# Shaping a nanobody against dUTP diphosphatase

The nanobody covers a surface of dUTP diphosphatase made mostly of strands and loops, where hydrophobic side chains and a tyrosine lie among charged residues. All structures and binding outcomes here are computed predictions, not laboratory measurements.

Target: MSNLYIQRLTNLAVIPTRETADSAGMDVRACLWSETVTIYPPAGAKLERKPIEGIIGIYPGERALIPTGLKMSVDADHCIKFYPRSGLSLKNGMTLINCVGVGDRDYPGEYFITLVNHSHKVFLLEHGERCCQLMVERVEPVTVVEVEQLPGVESQRKGGFGSTGRK

Starting binder: EVKLVESGGGLVQPGGSLRLSCAASGFLGSIVGIGWYRQTPGKQRDLVADISRSGVAIYGDSVKGRFTISRDNTKNTVYLQMNSLKPEDTAVYYCAAANLRLKTTDYWGQGTQVTVSS

Here is the predicted structure of the unmutated complex.
Amino acid sequence: MSNLYIQRLTNLAVIPTRETADSAGMDVRACLWSETVTIYPPAGAKLERKPIEGIIGIYPGERALIPTGLKMSVDADHCIKFYPRSGLSLKNGMTLINCVGVGDRDYPGEYFITLVNHSHKVFLLEHGERCCQLMVERVEPVTVVEVEQLPGVESQRKGGFGSTGRK
Amino acid sequence: EVKLVESGGGLVQPGGSLRLSCAASGFLGSIVGIGWYRQTPGKQRDLVADISRSGVAIYGDSVKGRFTISRDNTKNTVYLQMNSLKPEDTAVYYCAAANLRLKTTDYWGQGTQVTVSS
């Protein structure tokens, strides 16, 4: 059993939870009480968009840096991964521009969720709304060893097509 | 249920102006923004402009500085003032309402044709 340590930067930030006891991911919710959200339009320079009544619109092709109001850390040999929510992706065409967000154990700042709108309609995001999910995952500690030949890998390295086994 | 009725489209010379109107009616409680999208044949609808219930405007890059969106809350009507029109502005212009309950654009008008040609 490992720990996920969470610091809320404001009392309006929401602690991630599982929707059910068997849910693999923990819901991560938007914290839209900052004055602006950084938006990267499909064309043109980045801009700052202010949520209105706790709601922000993300327009077609835009990428948005969504604040969580959370700093997070994990125990040794673990990391945080951020994944899209299937409902948002299928029904709204929303996903993470980076596909999977990787939170290194030593990252000291607030976590932001990098949403992208792949639909042709606006997506409306409210404060406190689930915008992605996270999992705490084990990172296998490895030593990188450079070799001249890979151990136990033979003949399969011979041509691409028509590889011939020896013997 | 929300109904959107566009008006003001037509034929105009390059460099000319048009003003589109979108009258909204029905149950508007979940509507947080009304805006304009445009579509040319064979292409997807593109954002032209959107205005929130509180009057904050967002514009597509190709129309910034030339188009102005506004709203009259007493008439539940949104206007698009289109200046310095170019042939590439030729399209069907649709009024659209963003529904907070559905998190996206839910209601569309019938469209009004804007044609910019010599």
């Amino acid at each position: 059993m490992s720990n996920l340590y969470i610091q809320r930067l404001t009392n309006l930030a929401v602690i991630p939870t599982r929707e059910t006891a068997d849910s693999a991911g923990m819901d991560v919710r938007a914290c839209l009480w900052s004055e602006t959200v950084t938006i990267y339009p499909p064309a043109g320079a980045k801009l700052e968009r202010k949520p209105i009544e706790g709601i922000i619109g993300i327009y077609p092709g835009e990428r948005a840096l969504i604040p969580t109001g959370l700093k997070m850390s994990v125990d040794a040999d673990h990391c945080i991964k951020f994944y899209p929510r299937s409902g948002l992706s299928l029904k709204n065409g929303m996903t993470l521009i980076n596909c999977v967000g990787v939170g290194d154990r030593d990252y000291p700042g607030e976590y932001f969720i990098t949403l992208v709108n792949h639909s042709h309609k606006v997506f409306l995001l409210e404060h406190g709304e689930r915008c992605c999910q996270l999992m705490v995952e084990r990172v296998e500690p490895v030593t990188v060893v450079e070799v001249e030949q890979l151990p136990g890998v033979e003949s399969q390295r011979k041509g691409g097509f028509g590889s011939t086994g020896r013997k | 249920e929300v109904k959107l009725v566009e008006s003001g489209g037509g034929l105009v010379q390059p460099g000319g102006s048009l003003r589109l109107s979108c009258a909204a009616s029905g149950f508007l409680g979940s509507i947080v923004g009304i805006g304009w999208y445009r579509q040319t044949p064979g292409k997807q609808r593109d954002l032209v402009a959107d205005i929130s219930r509180s009057g904050v405007a967002i514009y597509g890059d190709s129309v910034k500085g030339r188009f102005t969106i506004s709203r009259d809350n007493t008439k539940n009507t949104v206007y698009l003032q289109m200046n310095s029109l170019k042939p590439e502005d030729t399209a069907v212009y649709y009024c659209a309402a963003a529904n907070l309950r559905l998190k996206t654009t839910d209601y569309w008008g019938q469209g009004t044709q804007v044609t910019v040609s010599s």

Numbering is sequential along each chain and follows no antibody scheme. Residues belong to the binder unless marked "target". Each design makes two replacements in the parent sequence, the best so far, and they carry forward only if they improve on it.

## Design 1

Problem: In CDR3, N99 grazes target L124, and L100 rests against target I55, L124 and E126. Are N99D and L100R likely to strengthen binding?

Solution: Yes, predicted binding improves, and both carry forward. D99 remains peripheral, while R100 keeps target I55 and forms salt bridges with target E53 and E126. A polar side chain may suit this acidic neighbourhood better than leucine.

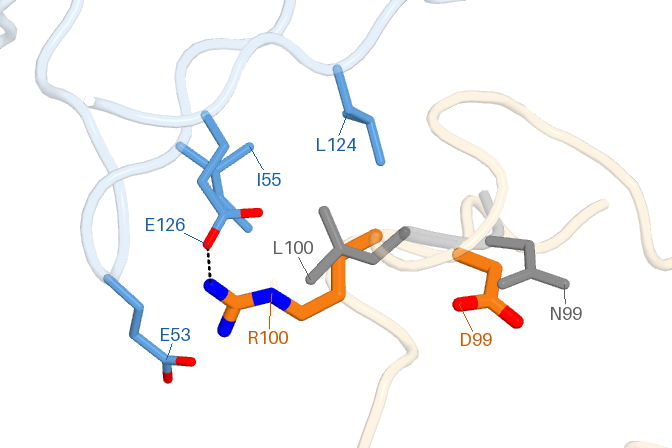
L100R and N99D, with old side chains gray, new ones orange, and target E53, I55, L124 and E126 blue. Each close-up shows one of several predicted models, with close polar atoms joined by dashes; only those that persist from model to model count as bonds in the text.

## Design 2

Problem: V32 in CDR1 touches target L124, and T105 in CDR3 makes a backbone hydrogen bond with target K121. Would V32L with T105D bind better or worse than the parent sequence?

Solution: Far worse, by prediction. No reliable binding arrangement emerges, so contacts cannot show which replacement is responsible.

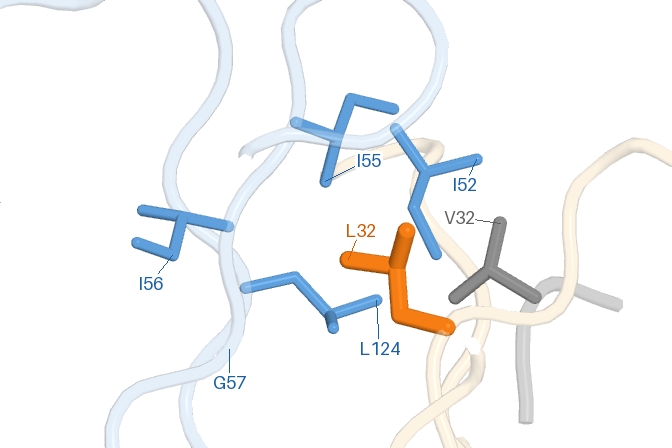
V32L beside target I52, I55 and L124.

## Design 3

Problem: A98 in CDR3 grazes target V122 and L124, while T105 meets target K121. Does binding rise after A98R and T105V?

Solution: No, predicted binding falls sharply. The binder's placement is uncertain, but a long, charged arginine may not fit where alanine sits.

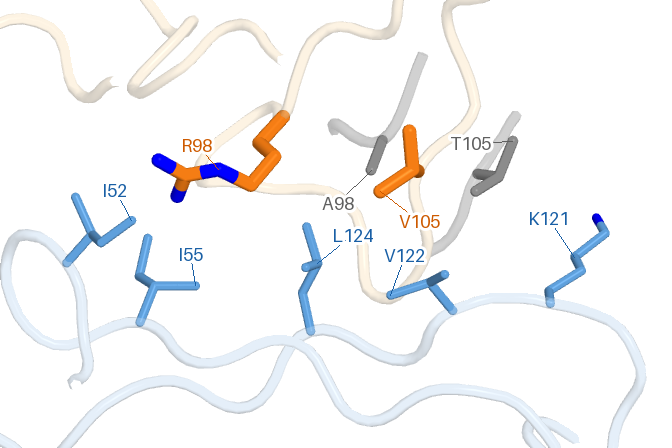
T105V and A98R beside target K121, V122 and L124.

## Design 4

Problem: R100 pairs with target E53 and E126. K103, also in CDR3, touches target F123, pairs with target E129 and bonds backbone to backbone with target L124. Could R100F and K103N give a tighter hold?

Solution: No, the modelled hold is far looser, with no dependable pose. Removing two positive charges beside glutamates is a plausible cause.

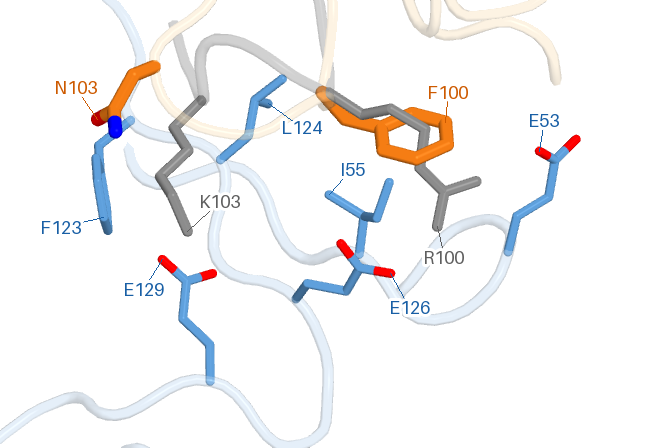
R100F and K103N laid onto the parent's pose, beside target E53, F123, E126 and E129.

## Design 5

Problem: G33 in CDR1 has no lasting contact, and R53 in CDR2 forms a salt bridge with target E53. With G33L and R53W, is binding tightened or loosened?

Solution: Tightened, the prediction suggests, and both carry forward. L33, V32 and S52 now reach target I52, while W53 finds no consistent partner. Added hydrophobic contact may outweigh the lost salt bridge.

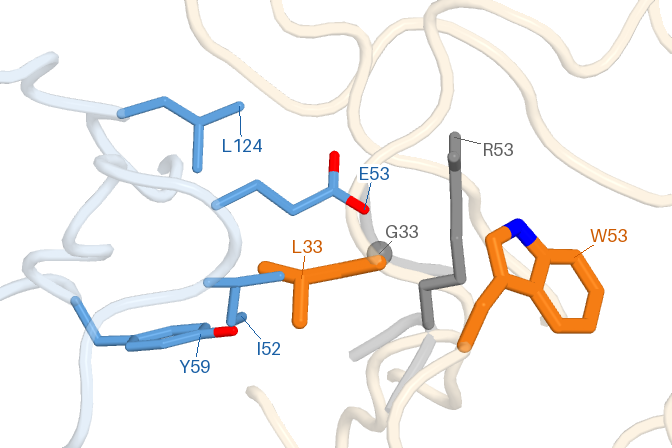
G33L and R53W beside target I52, E53, Y59 and L124.

## Design 6

Problem: I58 in CDR2 lies against target R49 and Y59. R100 touches target I55 and pairs with target E126. Are I58Y and R100H likely to strengthen binding?

Solution: Yes, stronger binding is predicted, and both carry forward. Y58 keeps target Y59, and H100 keeps target I55 without the salt bridge. L33 shifts to target V122, while framework Y37 and D46 gain target K121 and H120, respectively. Contact between aromatic rings may help seat the binder.

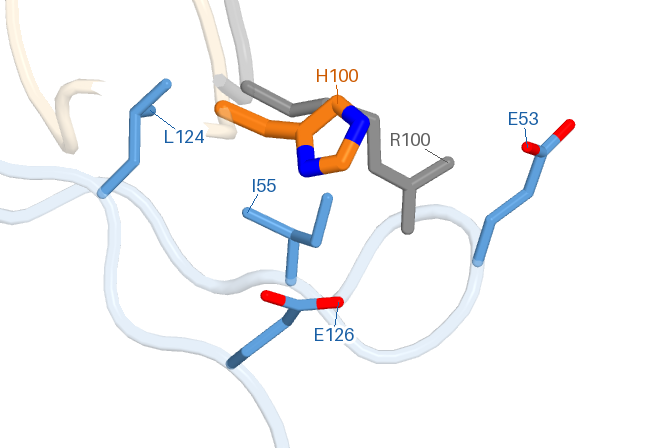
R100H beside target E53, I55, L124 and E126.

## Design 7

Problem: H100 touches target I55, and K103 pairs with target E126 and E129. Would H100L with K103L bind better or worse than the parent sequence?

Solution: Worse, by prediction. L100 touches target I55 and E126. L103 keeps target F123 and the backbone bond but cannot form salt bridges, which probably contributes to the loss.

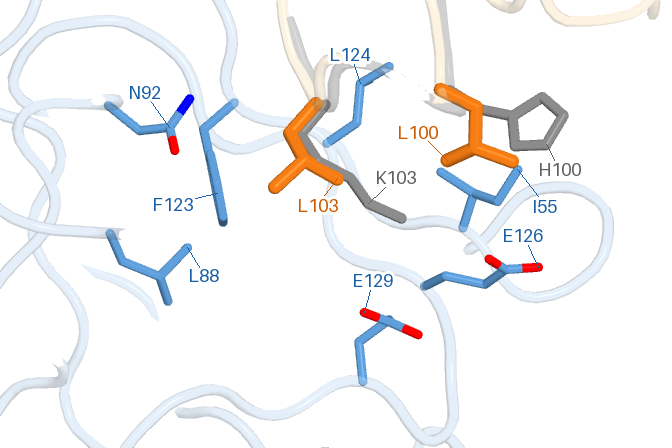
K103L and H100L beside target I55, F123, E126 and E129.

## Design 8

Problem: V56 in CDR2 rests on target I52, and D99 grazes target L124. Does binding rise after V56Y and D99V?

Solution: No, computed binding falls. Both new residues keep the same partners, so the contacts leave this unexplained.

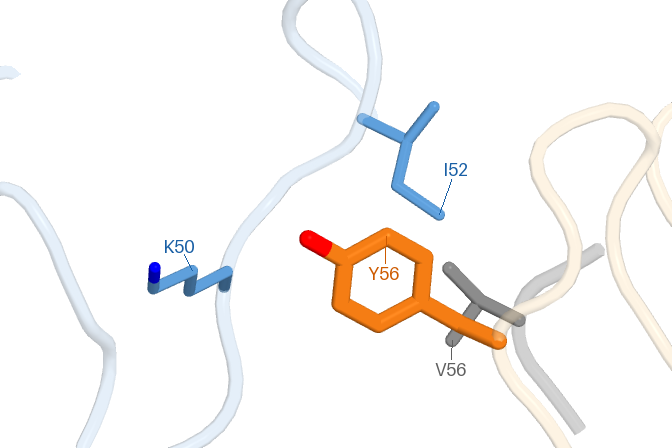
V56Y beside target K50 and I52.

## Design 9

Problem: V32 touches target L124, and T105 has its backbone bond with target K121. Could V32Y and T105V give a tighter hold?

Solution: No, the predicted hold stays similar, so neither is kept. Y32 adds hydrogen bonds to the backbone of target I52 and I55, without net benefit. V105 preserves the backbone bond, suggesting that threonine's hydroxyl is dispensable here.

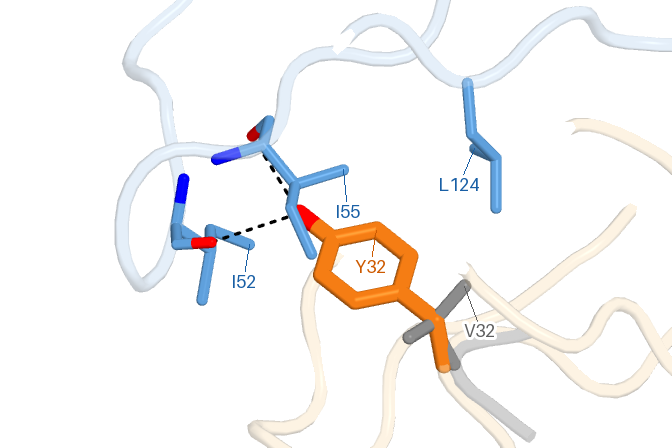
V32Y beside target I52, I55 and L124.

## Design 10

Problem: Y58 lies against target Y59, and T105 bonds with target K121. With Y58M and T105A, is binding tightened or loosened?

Solution: Loosened, the prediction suggests, although both contacts persist. Flexible methionine may match the target's ring less well, or alanine may support an extended backbone less well than threonine.

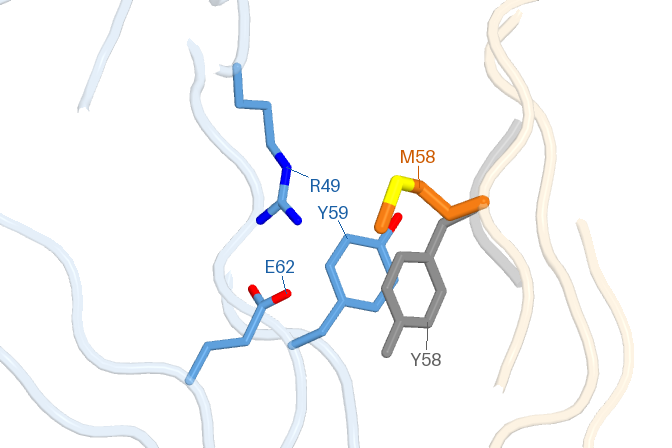
Y58M beside target R49, Y59 and E62.

## Design 11

Problem: A98 grazes target V122 and L124. T104 in CDR3 touches target K121 and hydrogen-bonds to the backbone of target V122. Are A98S and T104V likely to strengthen binding?

Solution: No, predicted binding is much weaker. S98 remains marginal, V104 disengages, and the backbone bonds at 103 and 105 disappear. Valine has threonine's shape without its hydroxyl, so that group may anchor this stretch.

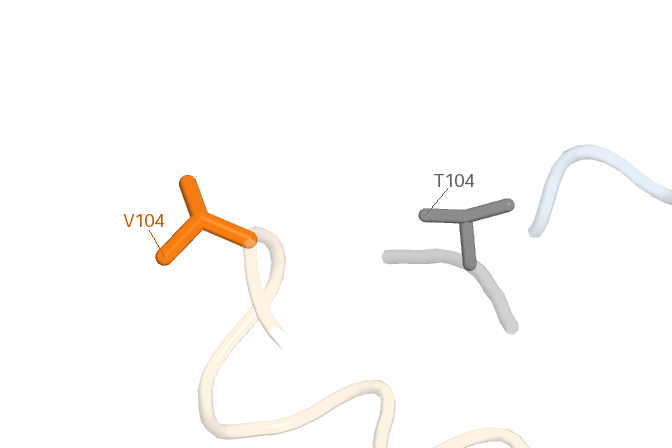
T104V, with the old binder laid onto the new pose and no target residue near enough to draw.

## Design 12

Problem: Y58 meets target Y59, while A98 only brushes target V122 and L124. Would Y58I with A98T bind better or worse than the parent sequence?

Solution: Far worse, as modelled. I58 touches target R49 and Y59, and T98 presses on target V122 and L124, but V32, L33 and Y37 lose contacts. Threonine may displace these neighbours, compounding the loss of the ring.

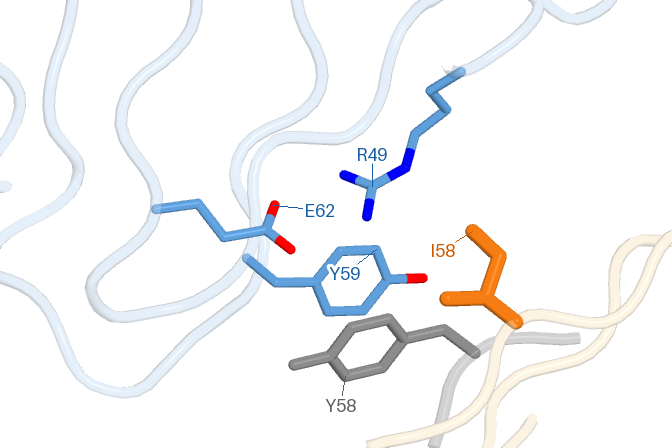
Y58I beside target R49, Y59 and E62.

## Design 13

Problem: K103 engages target F123, L124, E126 and E129, and T105 bonds with target K121. Does binding rise after K103Y and T105D?

Solution: No, predicted binding falls steeply. Y103 merely brushes target K91, and D105 has no lasting contact. The more negative loop probably matches the glutamates poorly, and both positions lose their backbone bonds.

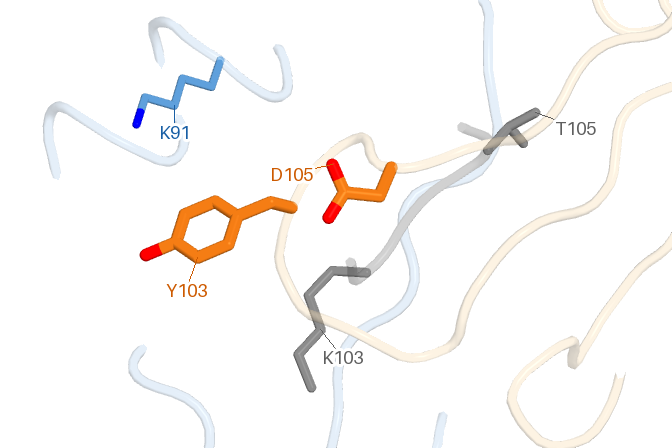
K103Y and T105D with target K91, the old binder laid onto the new pose.

## Design 14

Problem: V32 touches target L124, and A98 grazes target V122 and L124. Could V32L and A98F give a tighter hold?

Solution: No, a looser hold is expected. L32 moves to target I55, F98 meets target K121 and V122, and T104 loses its hydrogen bond. Extra bulk may push CDR3 out of alignment.

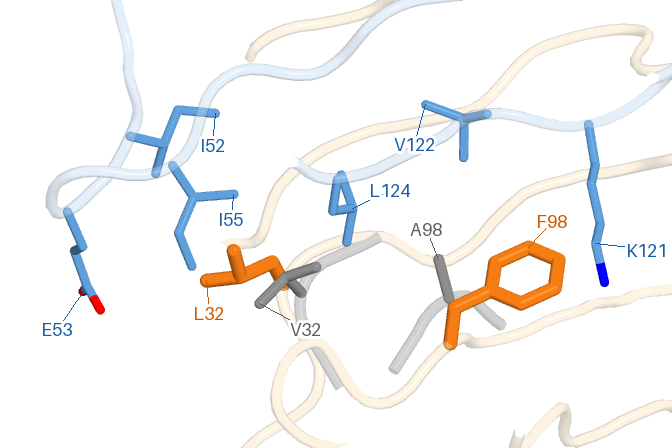
V32L and A98F beside target I55, K121, V122 and L124.

## Design 15

Problem: S54 in CDR2 brushes target I52, and Y58 rests on target Y59. With S54N and Y58F, is binding tightened or loosened?

Solution: Seemingly neither, by prediction. N54 remains peripheral and F58 keeps target Y59, suggesting that the ring at 58 matters more than its hydroxyl.

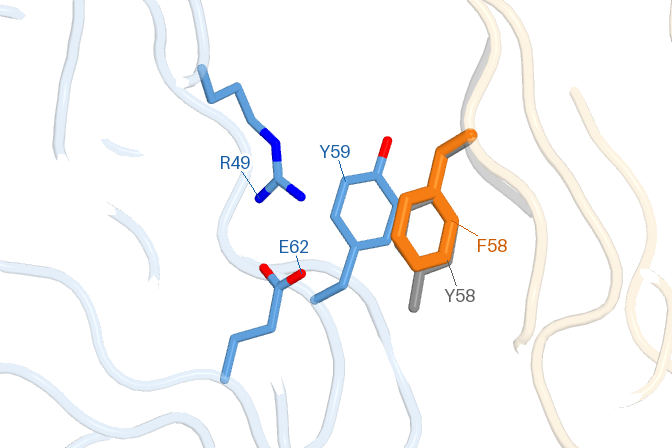
Y58F beside target R49, Y59 and E62.

## Design 16

Problem: V56 touches target I52, and Y58 touches target Y59. Are V56S and Y58I likely to strengthen binding?

Solution: No, predicted binding weakens greatly. I58 keeps target Y59, but S56 disengages, and framework Y37 and D46 lose contacts. Two smaller side chains probably leave CDR2 too little hydrophobic surface.

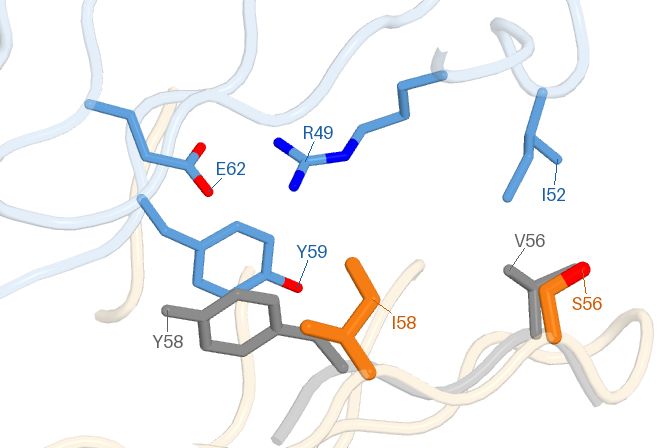
Y58I and V56S beside target R49, I52 and Y59.

## Design 17

Problem: S54 grazes target I52, and Y58 meets target Y59. Would S54Y with Y58W bind better or worse than the parent sequence?

Solution: Neither; predicted binding is about the same. Y54 touches target I52 and hydrogen-bonds to target E53, without net gain. W58 keeps target Y59, consistent with several aromatic rings serving there.

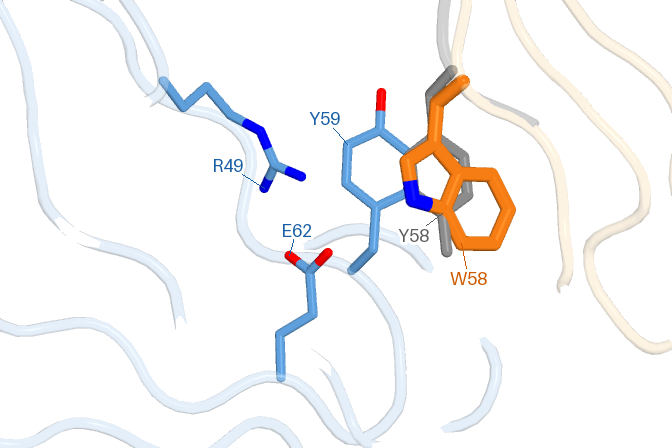
Y58W beside target R49, Y59 and E62.

## Design 18

Problem: D50 in CDR2 hydrogen-bonds to target Y59, and V56 touches target I52. Does binding rise after D50W and V56M?

Solution: No, computed binding drops sharply, and no convincing pose emerges. Tryptophan cannot accept aspartate's hydrogen bond and may crowd the site, though V56M could contribute.

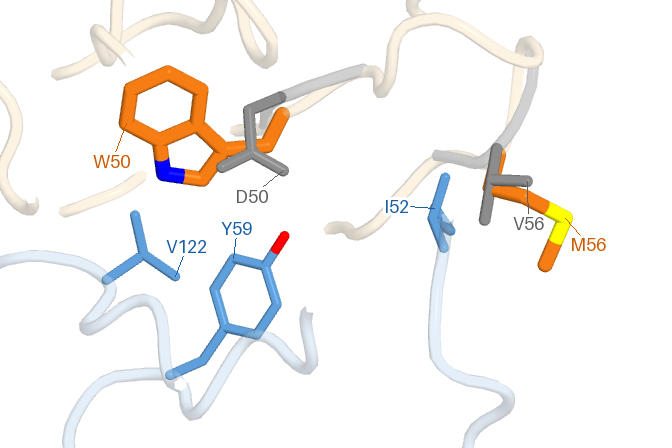
D50W and V56M laid onto the parent's pose, beside target I52, Y59 and V122.

## What this target wants

Design 6 ranks best overall and is predicted to bind far better than the start. It carries G33L, R53W, I58Y, N99D and L100H.

Final binder: EVKLVESGGGLVQPGGSLRLSCAASGFLGSIVLIGWYRQTPGKQRDLVADISWSGVAYYGDSVKGRFTISRDNTKNTVYLQMNSLKPEDTAVYYCAAADHRLKTTDYWGQGTQVTVSS

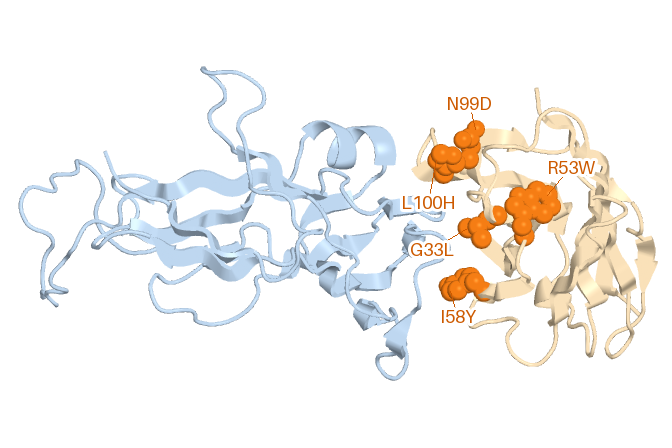
The final complex, with the target pale blue, the binder pale orange and side chains that differ from the start as orange spheres.

Because the replacements come in pairs, preferences at single positions are inferences. The predictions favor a CDR3 whose residues 103 to 105 hydrogen-bond along target K121 to L124. This goes with lysine at 103 for target E126 and E129, threonine at 104, and threonine or valine at 105. Alanine suits 98, and histidine or arginine suits 100.

Elsewhere, they favor D50 and an aromatic residue at 58 against target Y59. Hydrophobic V32, L33 and V56 cover target L124, V122 and I52, respectively, while framework Y37, Q44 and D46 engage the loop holding target H120 and K121.

The predictions discourage enlarging 98, removing the charge at 103 or the hydroxyl at 104, and placing aspartate at 105, bulk at 50 or an aliphatic side chain at 58. Added contacts at 32 and 54 bring no evident advantage.